The target is a bacterial ParD-like antitoxin from a type II toxin-antitoxin system, a family whose members typically neutralize a partner toxin. The chain modelled here may be only one domain of the protein: MSVAVRISNSLAIKAKIRSKAMHRSVAGQIEYWAKMGEILEDNPDLSFAFVQEILIGKEEAENSELTPYEFQ

The site is a patch of helix and loop. Its helical residues include Ile39, Asp42, Ala49, Phe50, Glu53, Ile54, Gly57, Lys58 and Glu60, and the loop between them supplies Asn43, Pro44, Asp45, Leu46 and Ser47. It therefore combines greasy side chains with several acidic ones.

The binder was an antibody Fv with a heavy chain (HC) and a light chain (LC), each numbered sequentially. The first parent was: VH: EVKLVESGGGLVQPGGSLKLSCATSGFTFSKNRMYWVRQNSEKRLEWVAFIFASGNLTFYADIVKGRFTISRDNAKNTLYLQMSRLKSEDTAMYYCTRVPSSEDKDDKYGSAFIDWGQGTLVTVSA VL: DIQMTQTTSSLSASLGDRVTISCRASQDVENYVNWYQQKPDGTVKLLIFYANKLQSGVPSRFSGSGSGTDYSLTISNLEQEDIATYFCQQAYTASTTFGGGTKLEIL

Folding the sequences together gives this model.
């Protein structure tokens, strides 16, 4: 289930720019940032680079599973 | 008083499966990242897997990837380790451990294992 | 992976002695070294974190020191209850690693 929320225009603009560079939807980019912040805040022993690698790797696996196989 | 109590160990044949449990109390389980750490017959300690507080993100040592699944039930304050396709090198004492959270007062802990259970023995033998 | 080496696998000492257990990291771990005590019954507890900080509830006769790649645990005024195996751990990376352990026996 998704929930609609309002965010500032400046954050939405930054998310649009970053989402294109990162091949994410705008909502996906905002969710990525939110998830990153949540994990870093709760796990002070983990580095940004480590959490980033985990979240990017999870995102790539999920996108792979959604890609249709070639029909013959 | 923090308590971590492991269970579910036992004797199993190669290729078999076991599910370990760790019942916890005395801390806010839902806010803590949790690990399984094992000690083999040569007394070497090695981390096995860890799971983030929400349960949505997990990480595994290379030697167990694809065979083990760490999980948690925050409503029951319980950590789990599902082990499959067990090998003789998986024979070890398995410890449930807690690492610091943002509630812990000293950020210099790092990935310290601040609380340990008594362990549960897994023996994989033909 | 960062290797943690405890070259001394066992050590004998007398009640009241001061002993030092060494641990070397394969690279600089920026003082993210922790020390654990494992009693003969298998119970494990944290003694020292961040190279030299004493964990709550641990007697002050335990102390840690070191920097860079070289770290030590010192136990002053040995007591019978100190019969245990002592492990170092690097907590610099999430793929944390332990030393091989040093077993302390009291004569």
């Amino acid at each position: 289930m998704s929930v609609a929320v309002r965010i500032s225009n400046s954050l939405a603009i930054k998310a649009k720019i970053r989402s294109k560079a990162m091949h994410r939807s705008v909502a996906g980019q905002i969710e990525y940032w939110a998830k990153m912040g949540e994990i870093l805040e709760d796990n002070p022993d983990l580095s940004f680079a480590f959490v980033q690698e985990i979240l990017i790797g999870k995102e790539e696996a999920e996108n792979s599973e959604l890609t249709p196989y070639e029909f013959q | 008083e923090v308590k971590l109590v492991e269970s579910g160990g036992g004797l199993v044949q190669p290729g078999g499966s076991l599910k370990l449990s760790c019942a916890t109390s005395g801390f806010t389980f839902s806010k803590n990242r949790m690990y399984w750490v094992r000690q083999n017959s040569e007394k070497r300690l090695e981390w096995v897997a860890f799971i983030f507080a929400s349960g949505n993100l997990t990480f595994y040592a290379d030697i167990v990837k694809g065979r083990f699944t760490i999980s948690r039930d925050n409503a029951k304050n319980t950590l789990y380790l599902q082990m499959s396709r067990l090998k003789s090198e998986d024979t070890a004492m398995y410890y449930c451990t807690r690492v610091p959270s943002s509630e812990d007062k000293d950020d210099k802990y790092g990935s310290a294992f601040i609380d340990w259970g008594q362990g549960t023995l897994v023996t994989v033998s033909a | 992976d960062i290797q943690m080496t405890q070259t001394t696998s066992s050590l004998s000492a007398s009640l009241g002695d001061r002993v030092t257990i060494s641990c070397r990291a394969s690279q600089d771990v920026e003082n993210y070294v922790n020390w654990y005590q494992q009693k003969p019954d298998g119970t494990v507890k944290l003694l020292i974190f961040y190279a030299n900080k004493l964990q709550s509830g641990v007697p002050s006769r335990f102390s840690g020191s070191g920097s860079g790649t070289d770290y030590s645990l010192t136990i002053s005024n040995l007591e019978q209850e100190d019969i245990a195996t002592y492990f170092c751990q690097q907590a610099y990376t999430a793929s944390t690693t332990f030393g091989g352990g040093t077993k302390l026996e009291i004569l």

In that model, HC Arg33 paired with target Asp45 and hydrogen-bonded to target Asn43, while HC Phe50, Phe52 and Leu57 covered greasy parts of the site. All structures and all effects on binding described here were computed; none was measured.

The first candidate carried the swap HC S111P, in CDR-H3. The S111P variant's engagement with the target was predicted to intensify plainly, and it became the parent. Ser111 had only grazed target Asp45, whereas Pro111 rested against target Leu46 and Phe50. LC Ser95 also gained a backbone hydrogen bond to target Glu53. The likely benefit was more nonpolar surface against a greasy part of the site.

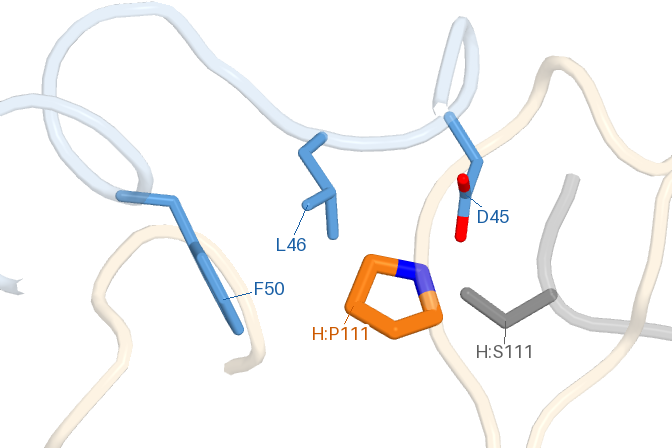
HC S111P, with the old side chain in gray, the new one in orange and target residues Asp45, Leu46 and Phe50 in blue. The close-ups each come from a single predicted structure, whose polar contacts are dashed; the text counts only contacts that most of the models share.

The next candidate carried HC F50A, in CDR-H2. As a result of F50A, predicted affinity decreased plainly, and the parent stayed. In the parent, HC Phe50 lay against target Phe50 and Ile54. The model could not place the alanine variant reliably, so its new contacts cannot be read. Alanine is much smaller than phenylalanine, and lost nonpolar contact is a reasonable inference.

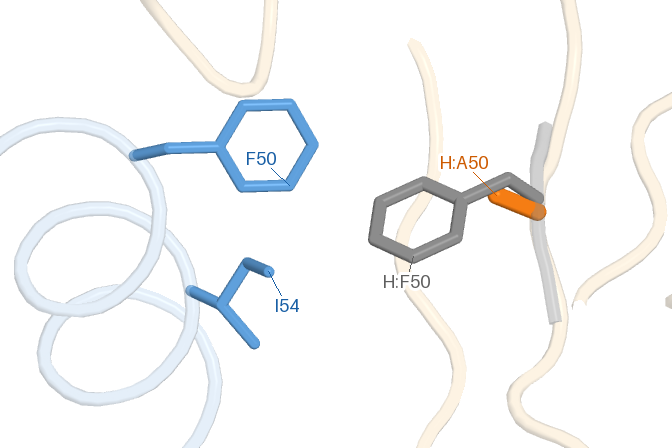
HC F50A beside target residues Phe50 and Ile54.

HC Y109E, in CDR-H3, came next. Variant Y109E behaved, by prediction, as a greatly improved binder, and it became the parent. The contacts do not explain why. Tyr109 had only brushed target Asp45, and Glu109 held no lasting contact at all. Two neighboring contacts even disappeared: HC Arg33 against target Asn43, and a backbone-to-backbone hydrogen bond between HC Gly110 and target Asp45.

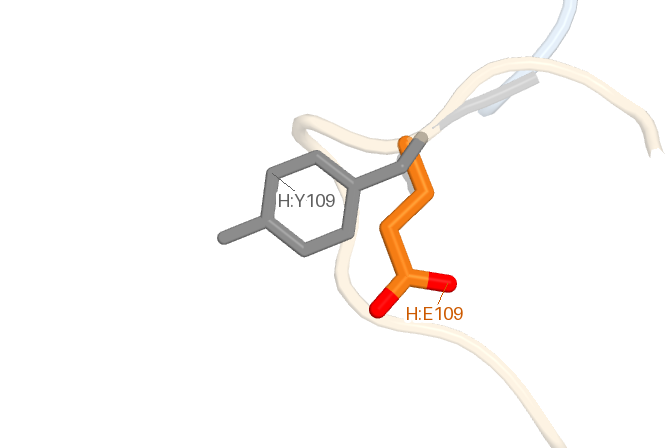
HC Y109E, with no target residue close enough to be drawn.

Another candidate combined two swaps, HC F52H in CDR-H2 and HC K105N in CDR-H3. Variant F52H/K105N is annotated as affinity-lowering, a plain predicted loss, and the parent was kept. Phe52 had covered target Ile39, Asn43, Leu46 and Ile54; His52 kept only a hydrogen bond to Asn43. Neither Lys105 nor Asn105 held a stable contact. The contacts thus point toward position 52, where a more polar ring probably suits the greasy surroundings less well, but the swaps were not tested apart.

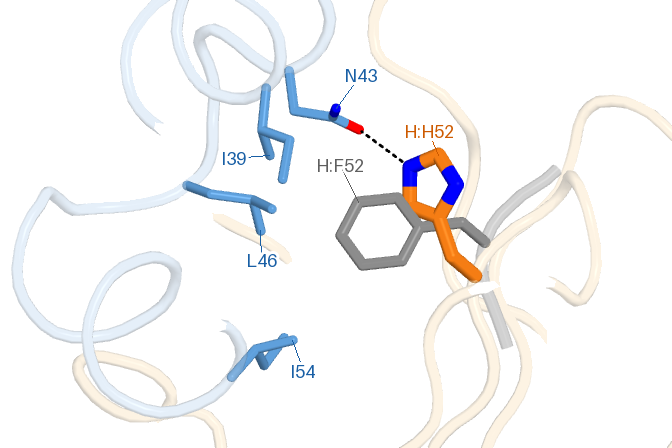
HC F52H, from the F52H/K105N candidate, beside target residues Ile39, Asn43, Leu46 and Ile54.

Attention then moved to the light chain, with LC Y32E in CDR-L1. The Y32E variant's engagement with the target was predicted to fade severely, so the parent remained. Tyr32 had lain against target Ser47, and Glu32 found no lasting partner. The whole pose shifted: LC Tyr92 lost its backbone hydrogen bond and its packing to Ser47, and HC Phe50 came away from target Phe50. Losing the aromatic ring probably hurt, and a negative charge near an acidic loop may have added to the damage.

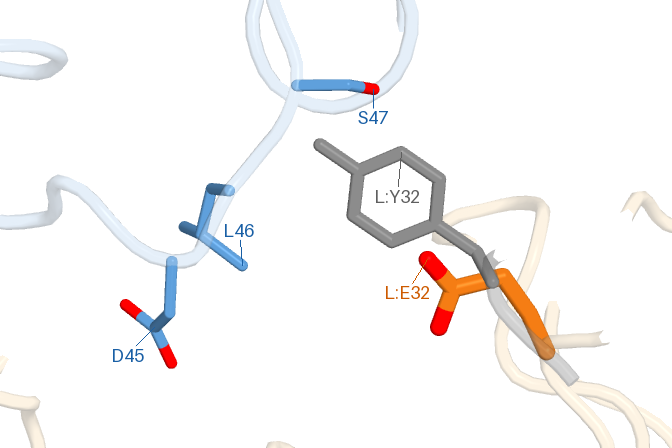
LC Y32E beside target residues Asp45, Leu46 and Ser47.

LC Y32N put a neutral side chain at the same position. As a result of Y32N, affinity was predicted to decrease plainly, and the parent was unchanged. Asn32 also lost the contact with target Ser47, and LC Tyr92 let go of Ser47 and Ala49. New contacts elsewhere, including HC Lys108 hydrogen-bonding to the backbone of target Pro44, did not make up for this. Since asparagine has no charge, the missing ring is the likelier common cause.

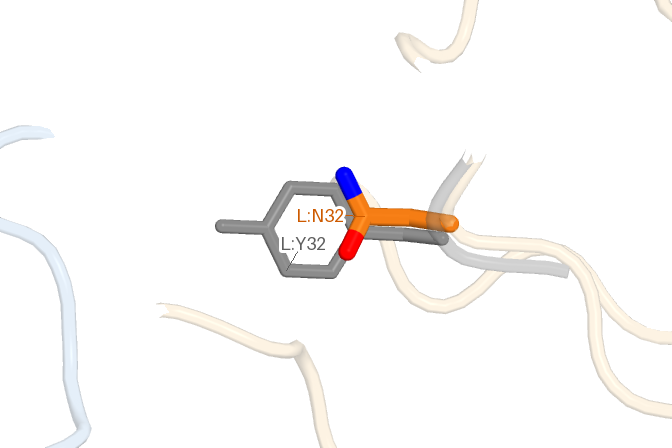
LC Y32N, with the old binder laid onto the new pose and no target residue close enough to be drawn.

The following candidate paired HC D107F, in CDR-H3, with LC A91I, in CDR-L3. Variant D107F/A91I behaved, by prediction, as a plainly improved binder and became the parent. Asp107 had held no stable contact; Phe107 covered target Pro44 and Asp45. Ala91 had skimmed target Phe50, and Ile91 settled against it. The side chain of LC Tyr32 also gained a hydrogen bond to the backbone of Asp45, while HC Phe52 lost its contact with Asn43. Both swaps added nonpolar bulk, which probably helped, but their shares cannot be separated.

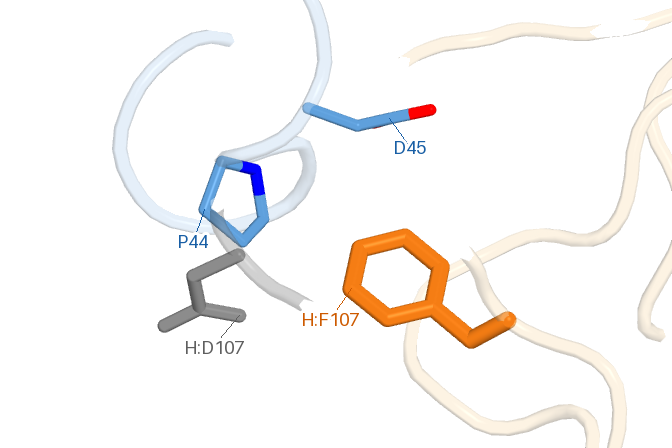
HC D107F, from the D107F/A91I candidate, with the old binder laid onto the new pose beside target residues Pro44 and Asp45.

HC K108G, the neighboring CDR-H3 position, came next. Variant K108G is annotated as affinity-preserving, again by prediction, and the parent was retained. Lys108 and Gly108 alike made only marginal contact with target Asp45. Removing a long, charged side chain probably cost little because it was doing little there.

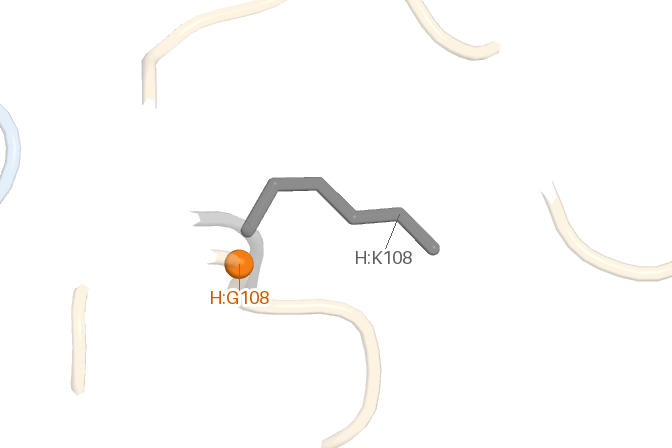
HC K108G, with no target residue close enough to be drawn.

LC Y32N was then tried again, now on the parent carrying Phe107 and Ile91. The Y32N variant's engagement with the target was again predicted to fade plainly, and the parent stood. Here Tyr32 had more to lose: its side chain hydrogen-bonded to the backbone of target Asp45 as well as lying against Ser47. Asn32 only skimmed Asp45. HC Leu57 also lost its contact with target Ile39. Asparagine is polar but smaller and lacks the ring, which probably explains why it was a poor substitute.

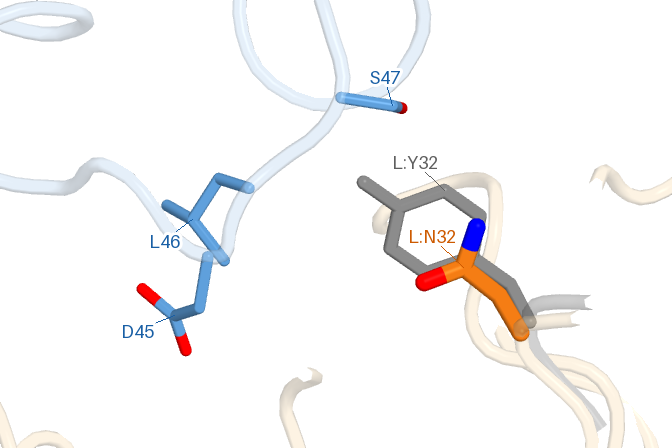
LC Y32N in the later parent, beside target residues Asp45, Leu46 and Ser47.

HC F107Y kept the ring at position 107 and added a hydroxyl. As a result of F107Y, predicted affinity held, and the parent was not replaced. Tyr107 still covered target Pro44 and Asp45, and it gained hydrogen bonds to both the backbone and the side chain of Asp45. The shared aromatic ring probably accounts for the similar result. The added hydrogen bonds brought no predicted gain, a reminder that more contacts need not mean tighter binding.

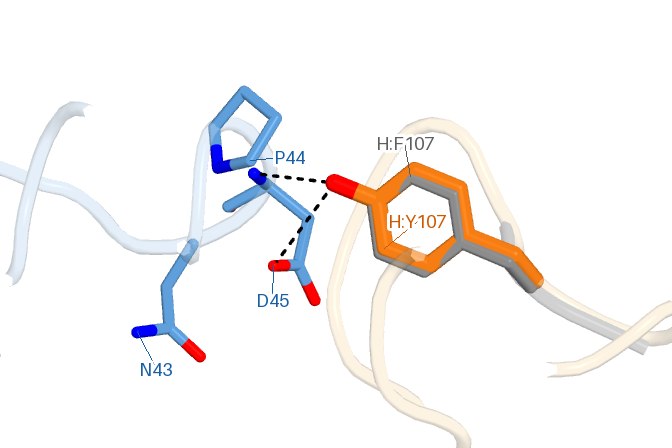
HC F107Y beside target residues Asn43, Pro44 and Asp45.

HC F59Y made the same kind of change in CDR-H2. Variant F59Y behaved, by prediction, as a binder equivalent to the parent, which was kept. Phe59 had lain against target Glu53, Ile54 and Gly57. Tyr59 kept the first two and added a hydrogen bond to Glu53. Elsewhere, HC Leu57 lost Ile54 and LC Tyr32 lost its hydrogen bond to Asp45. The retained ring and the new polar contact may have balanced those losses.

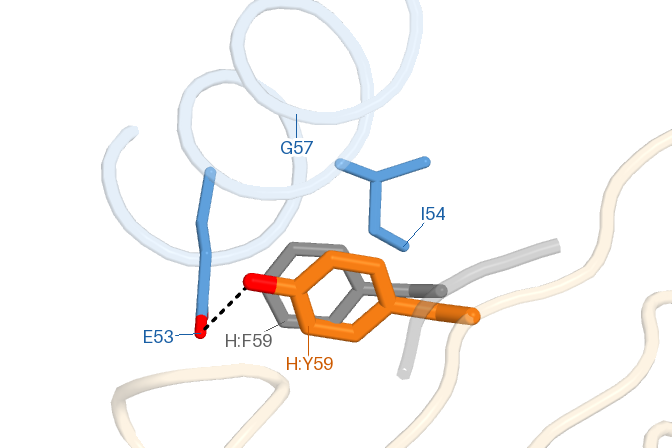
HC F59Y beside target residues Glu53, Ile54 and Gly57.

HC R33E reversed a charge in CDR-H1. Variant R33E is annotated as affinity-lowering, a plain predicted loss, and the parent remained. Arg33 had formed a salt bridge with target Asp45, hydrogen-bonded to Asn43 and packed on Leu46. Glu33 merely skimmed Asn43, and HC Phe52 lost Leu46 too. Glutamate cannot form a salt bridge with an aspartate and would tend to repel it, the probable reason for the loss.

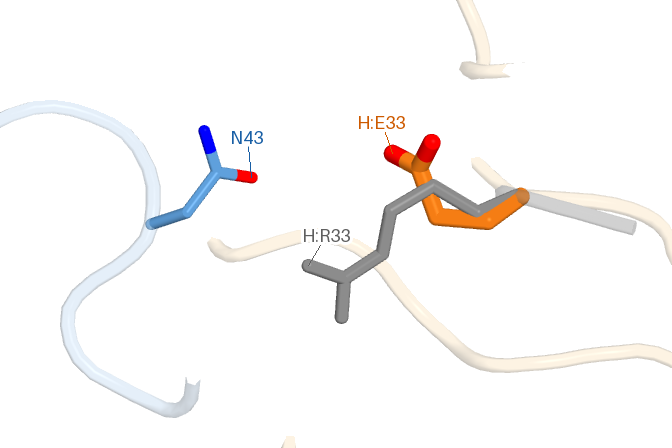
HC R33E, with the old binder laid onto the new pose beside target residue Asn43.

HC E109Y restored the starting residue at position 109. The E109Y variant's engagement with the target was predicted to remain steady, and the parent was retained. Glu109 had grazed target Asp45; Tyr109 packed on Pro44 instead. The large predicted benefit of glutamate in the earlier parent therefore had no matching penalty when it was removed here. Its value seems to depend on the surrounding sequence, and the contacts do not show how.

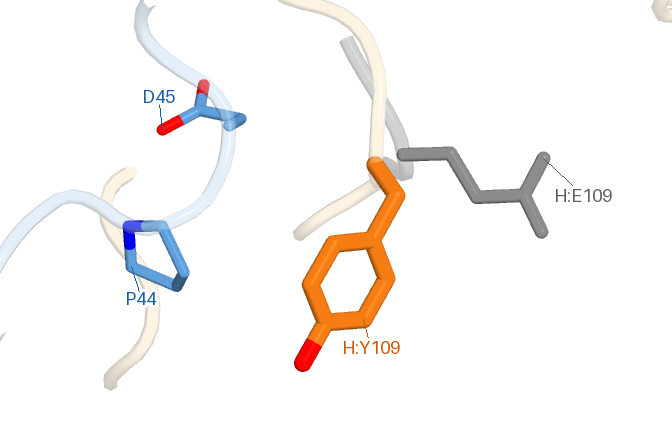
HC E109Y beside target residues Pro44 and Asp45.

HC S102K placed a long, positive side chain in CDR-H3. As a result of S102K, predicted affinity held, and the parent stayed. The side chain of Ser102 had hydrogen-bonded to the backbone of target Asp42 and touched Pro44. Lys102 formed a salt bridge with Asp42, hydrogen-bonded to the backbone of Glu41 and still covered Pro44. One workable set of contacts apparently replaced another, with no predicted net gain.

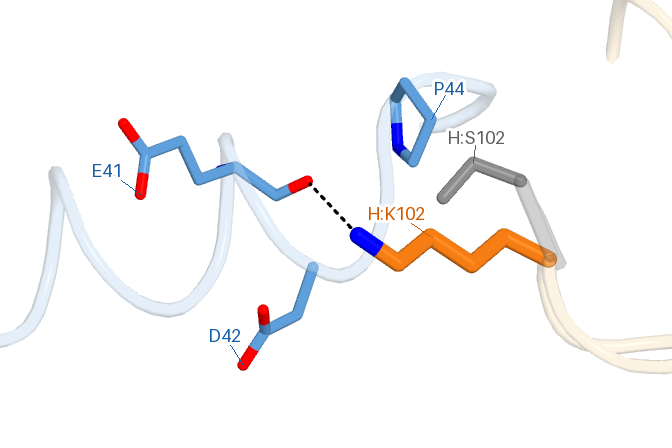
HC S102K beside target residues Glu41, Asp42 and Pro44.

LC Y32L tested a greasy side chain without an aromatic ring. Variant Y32L behaved, by prediction, as a plainly compromised binder, and the parent was kept. Leu32 only brushed target Ser47 and lost the hydrogen bond to the backbone of Asp45. Leucine is nonpolar but cannot form that hydrogen bond through its side chain, so greasiness alone was probably not enough.

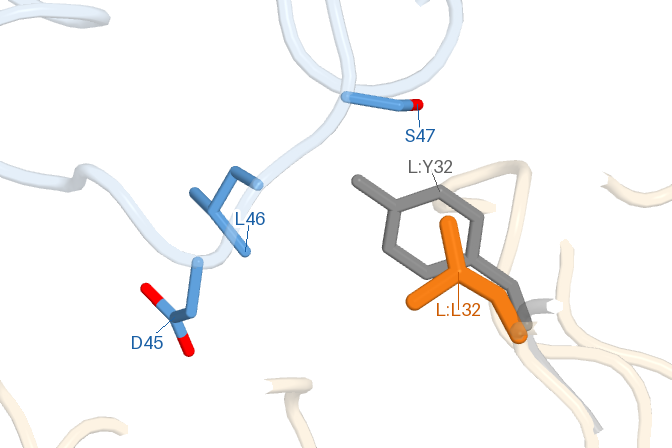
LC Y32L beside target residues Asp45, Leu46 and Ser47.

HC F59H offered a smaller, more polar ring in CDR-H2. Variant F59H is annotated as affinity-preserving, by prediction, and the parent did not change. Like tyrosine, His59 hydrogen-bonded to target Glu53 and stayed against Glu53 and Ile54. HC Phe52 lost its contact with Ile39. An aromatic ring that can also reach an acidic neighbor is probably an adequate replacement for phenylalanine here.

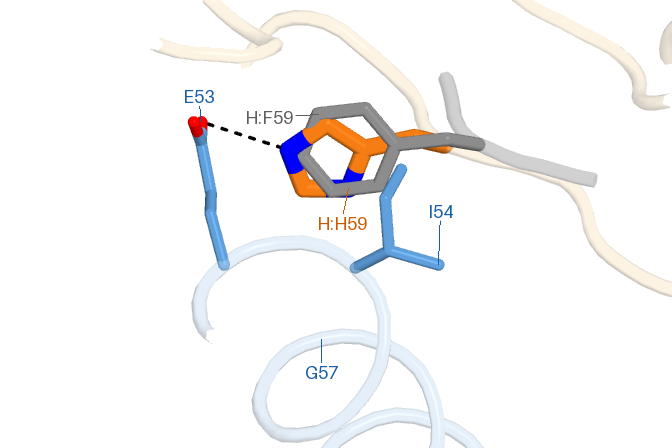
HC F59H beside target residues Glu53, Ile54 and Gly57.

A further candidate combined HC S102D, in CDR-H3, with LC I91A, which restored the starting residue in CDR-L3. The S102D/I91A variant's engagement with the target was predicted to fade plainly, and the parent stood. Asp102 lost the contacts with target Asp42 and Pro44, and Ala91 only skimmed Phe50. Negative charge near Asp42 and reduced nonpolar bulk near Phe50 may both have contributed, but the pair cannot be untangled.

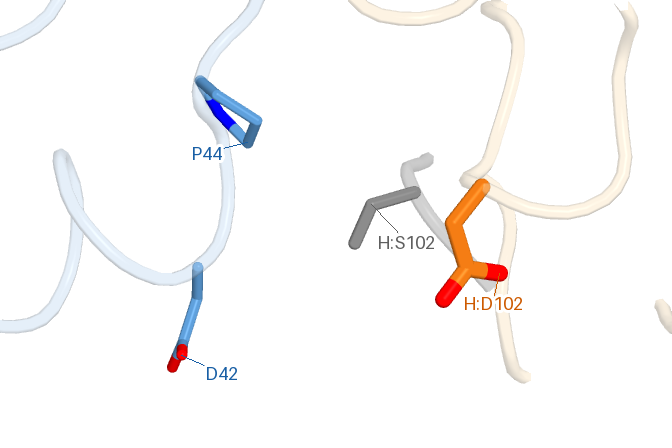
HC S102D, from the S102D/I91A candidate, beside target residues Asp42 and Pro44.

The overall best was thus the parent carrying HC S111P, Y109E and D107F with LC A91I. It was predicted to bind far better than the starting design, through an interface modelled with moderate confidence: VH: EVKLVESGGGLVQPGGSLKLSCATSGFTFSKNRMYWVRQNSEKRLEWVAFIFASGNLTFYADIVKGRFTISRDNAKNTLYLQMSRLKSEDTAMYYCTRVPSSEDKDFKEGPAFIDWGQGTLVTVSA VL: DIQMTQTTSSLSASLGDRVTISCRASQDVENYVNWYQQKPDGTVKLLIFYANKLQSGVPSRFSGSGSGTDYSLTISNLEQEDIATYFCQQIYTASTTFGGGTKLEIL

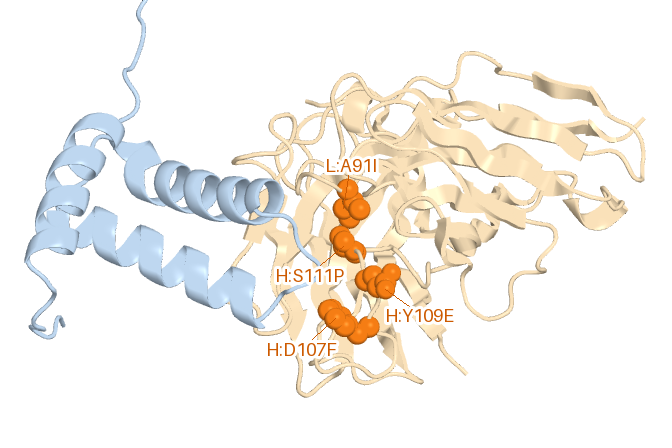
The whole final complex, with the target in pale blue, the binder in pale orange and the side chains that differ from the start as orange spheres.

For this target, the predictions favor a positive side chain at HC 33 to meet Asp45; glutamate there should be avoided. They favor a large aromatic at HC 50 against Phe50 and Ile54, and probably phenylalanine at HC 52, though that evidence came from a paired swap. HC 59 appears to need a ring, with phenylalanine, tyrosine and histidine all serving. At HC 107, phenylalanine and tyrosine were equivalent, and proline was favored over serine at HC 111. LC 32 was the most demanding position tested: tyrosine contributes both a ring and a hydrogen bond, and asparagine, leucine and especially glutamate all fell short.

Other lessons are less certain. Isoleucine at LC 91 fits the greasy surface near Phe50, but it was never tested alone. HC 102 accepted serine or lysine, while aspartate is best avoided, with the caution that it too was tested in a pair. HC 108 appears permissive, and glutamate at HC 109 helped in one parent without proving necessary in a later one. HC Leu57 and LC Tyr92, Ala94 and Ser95 also touch the site in the final model, but without swaps of their own, their importance remains open.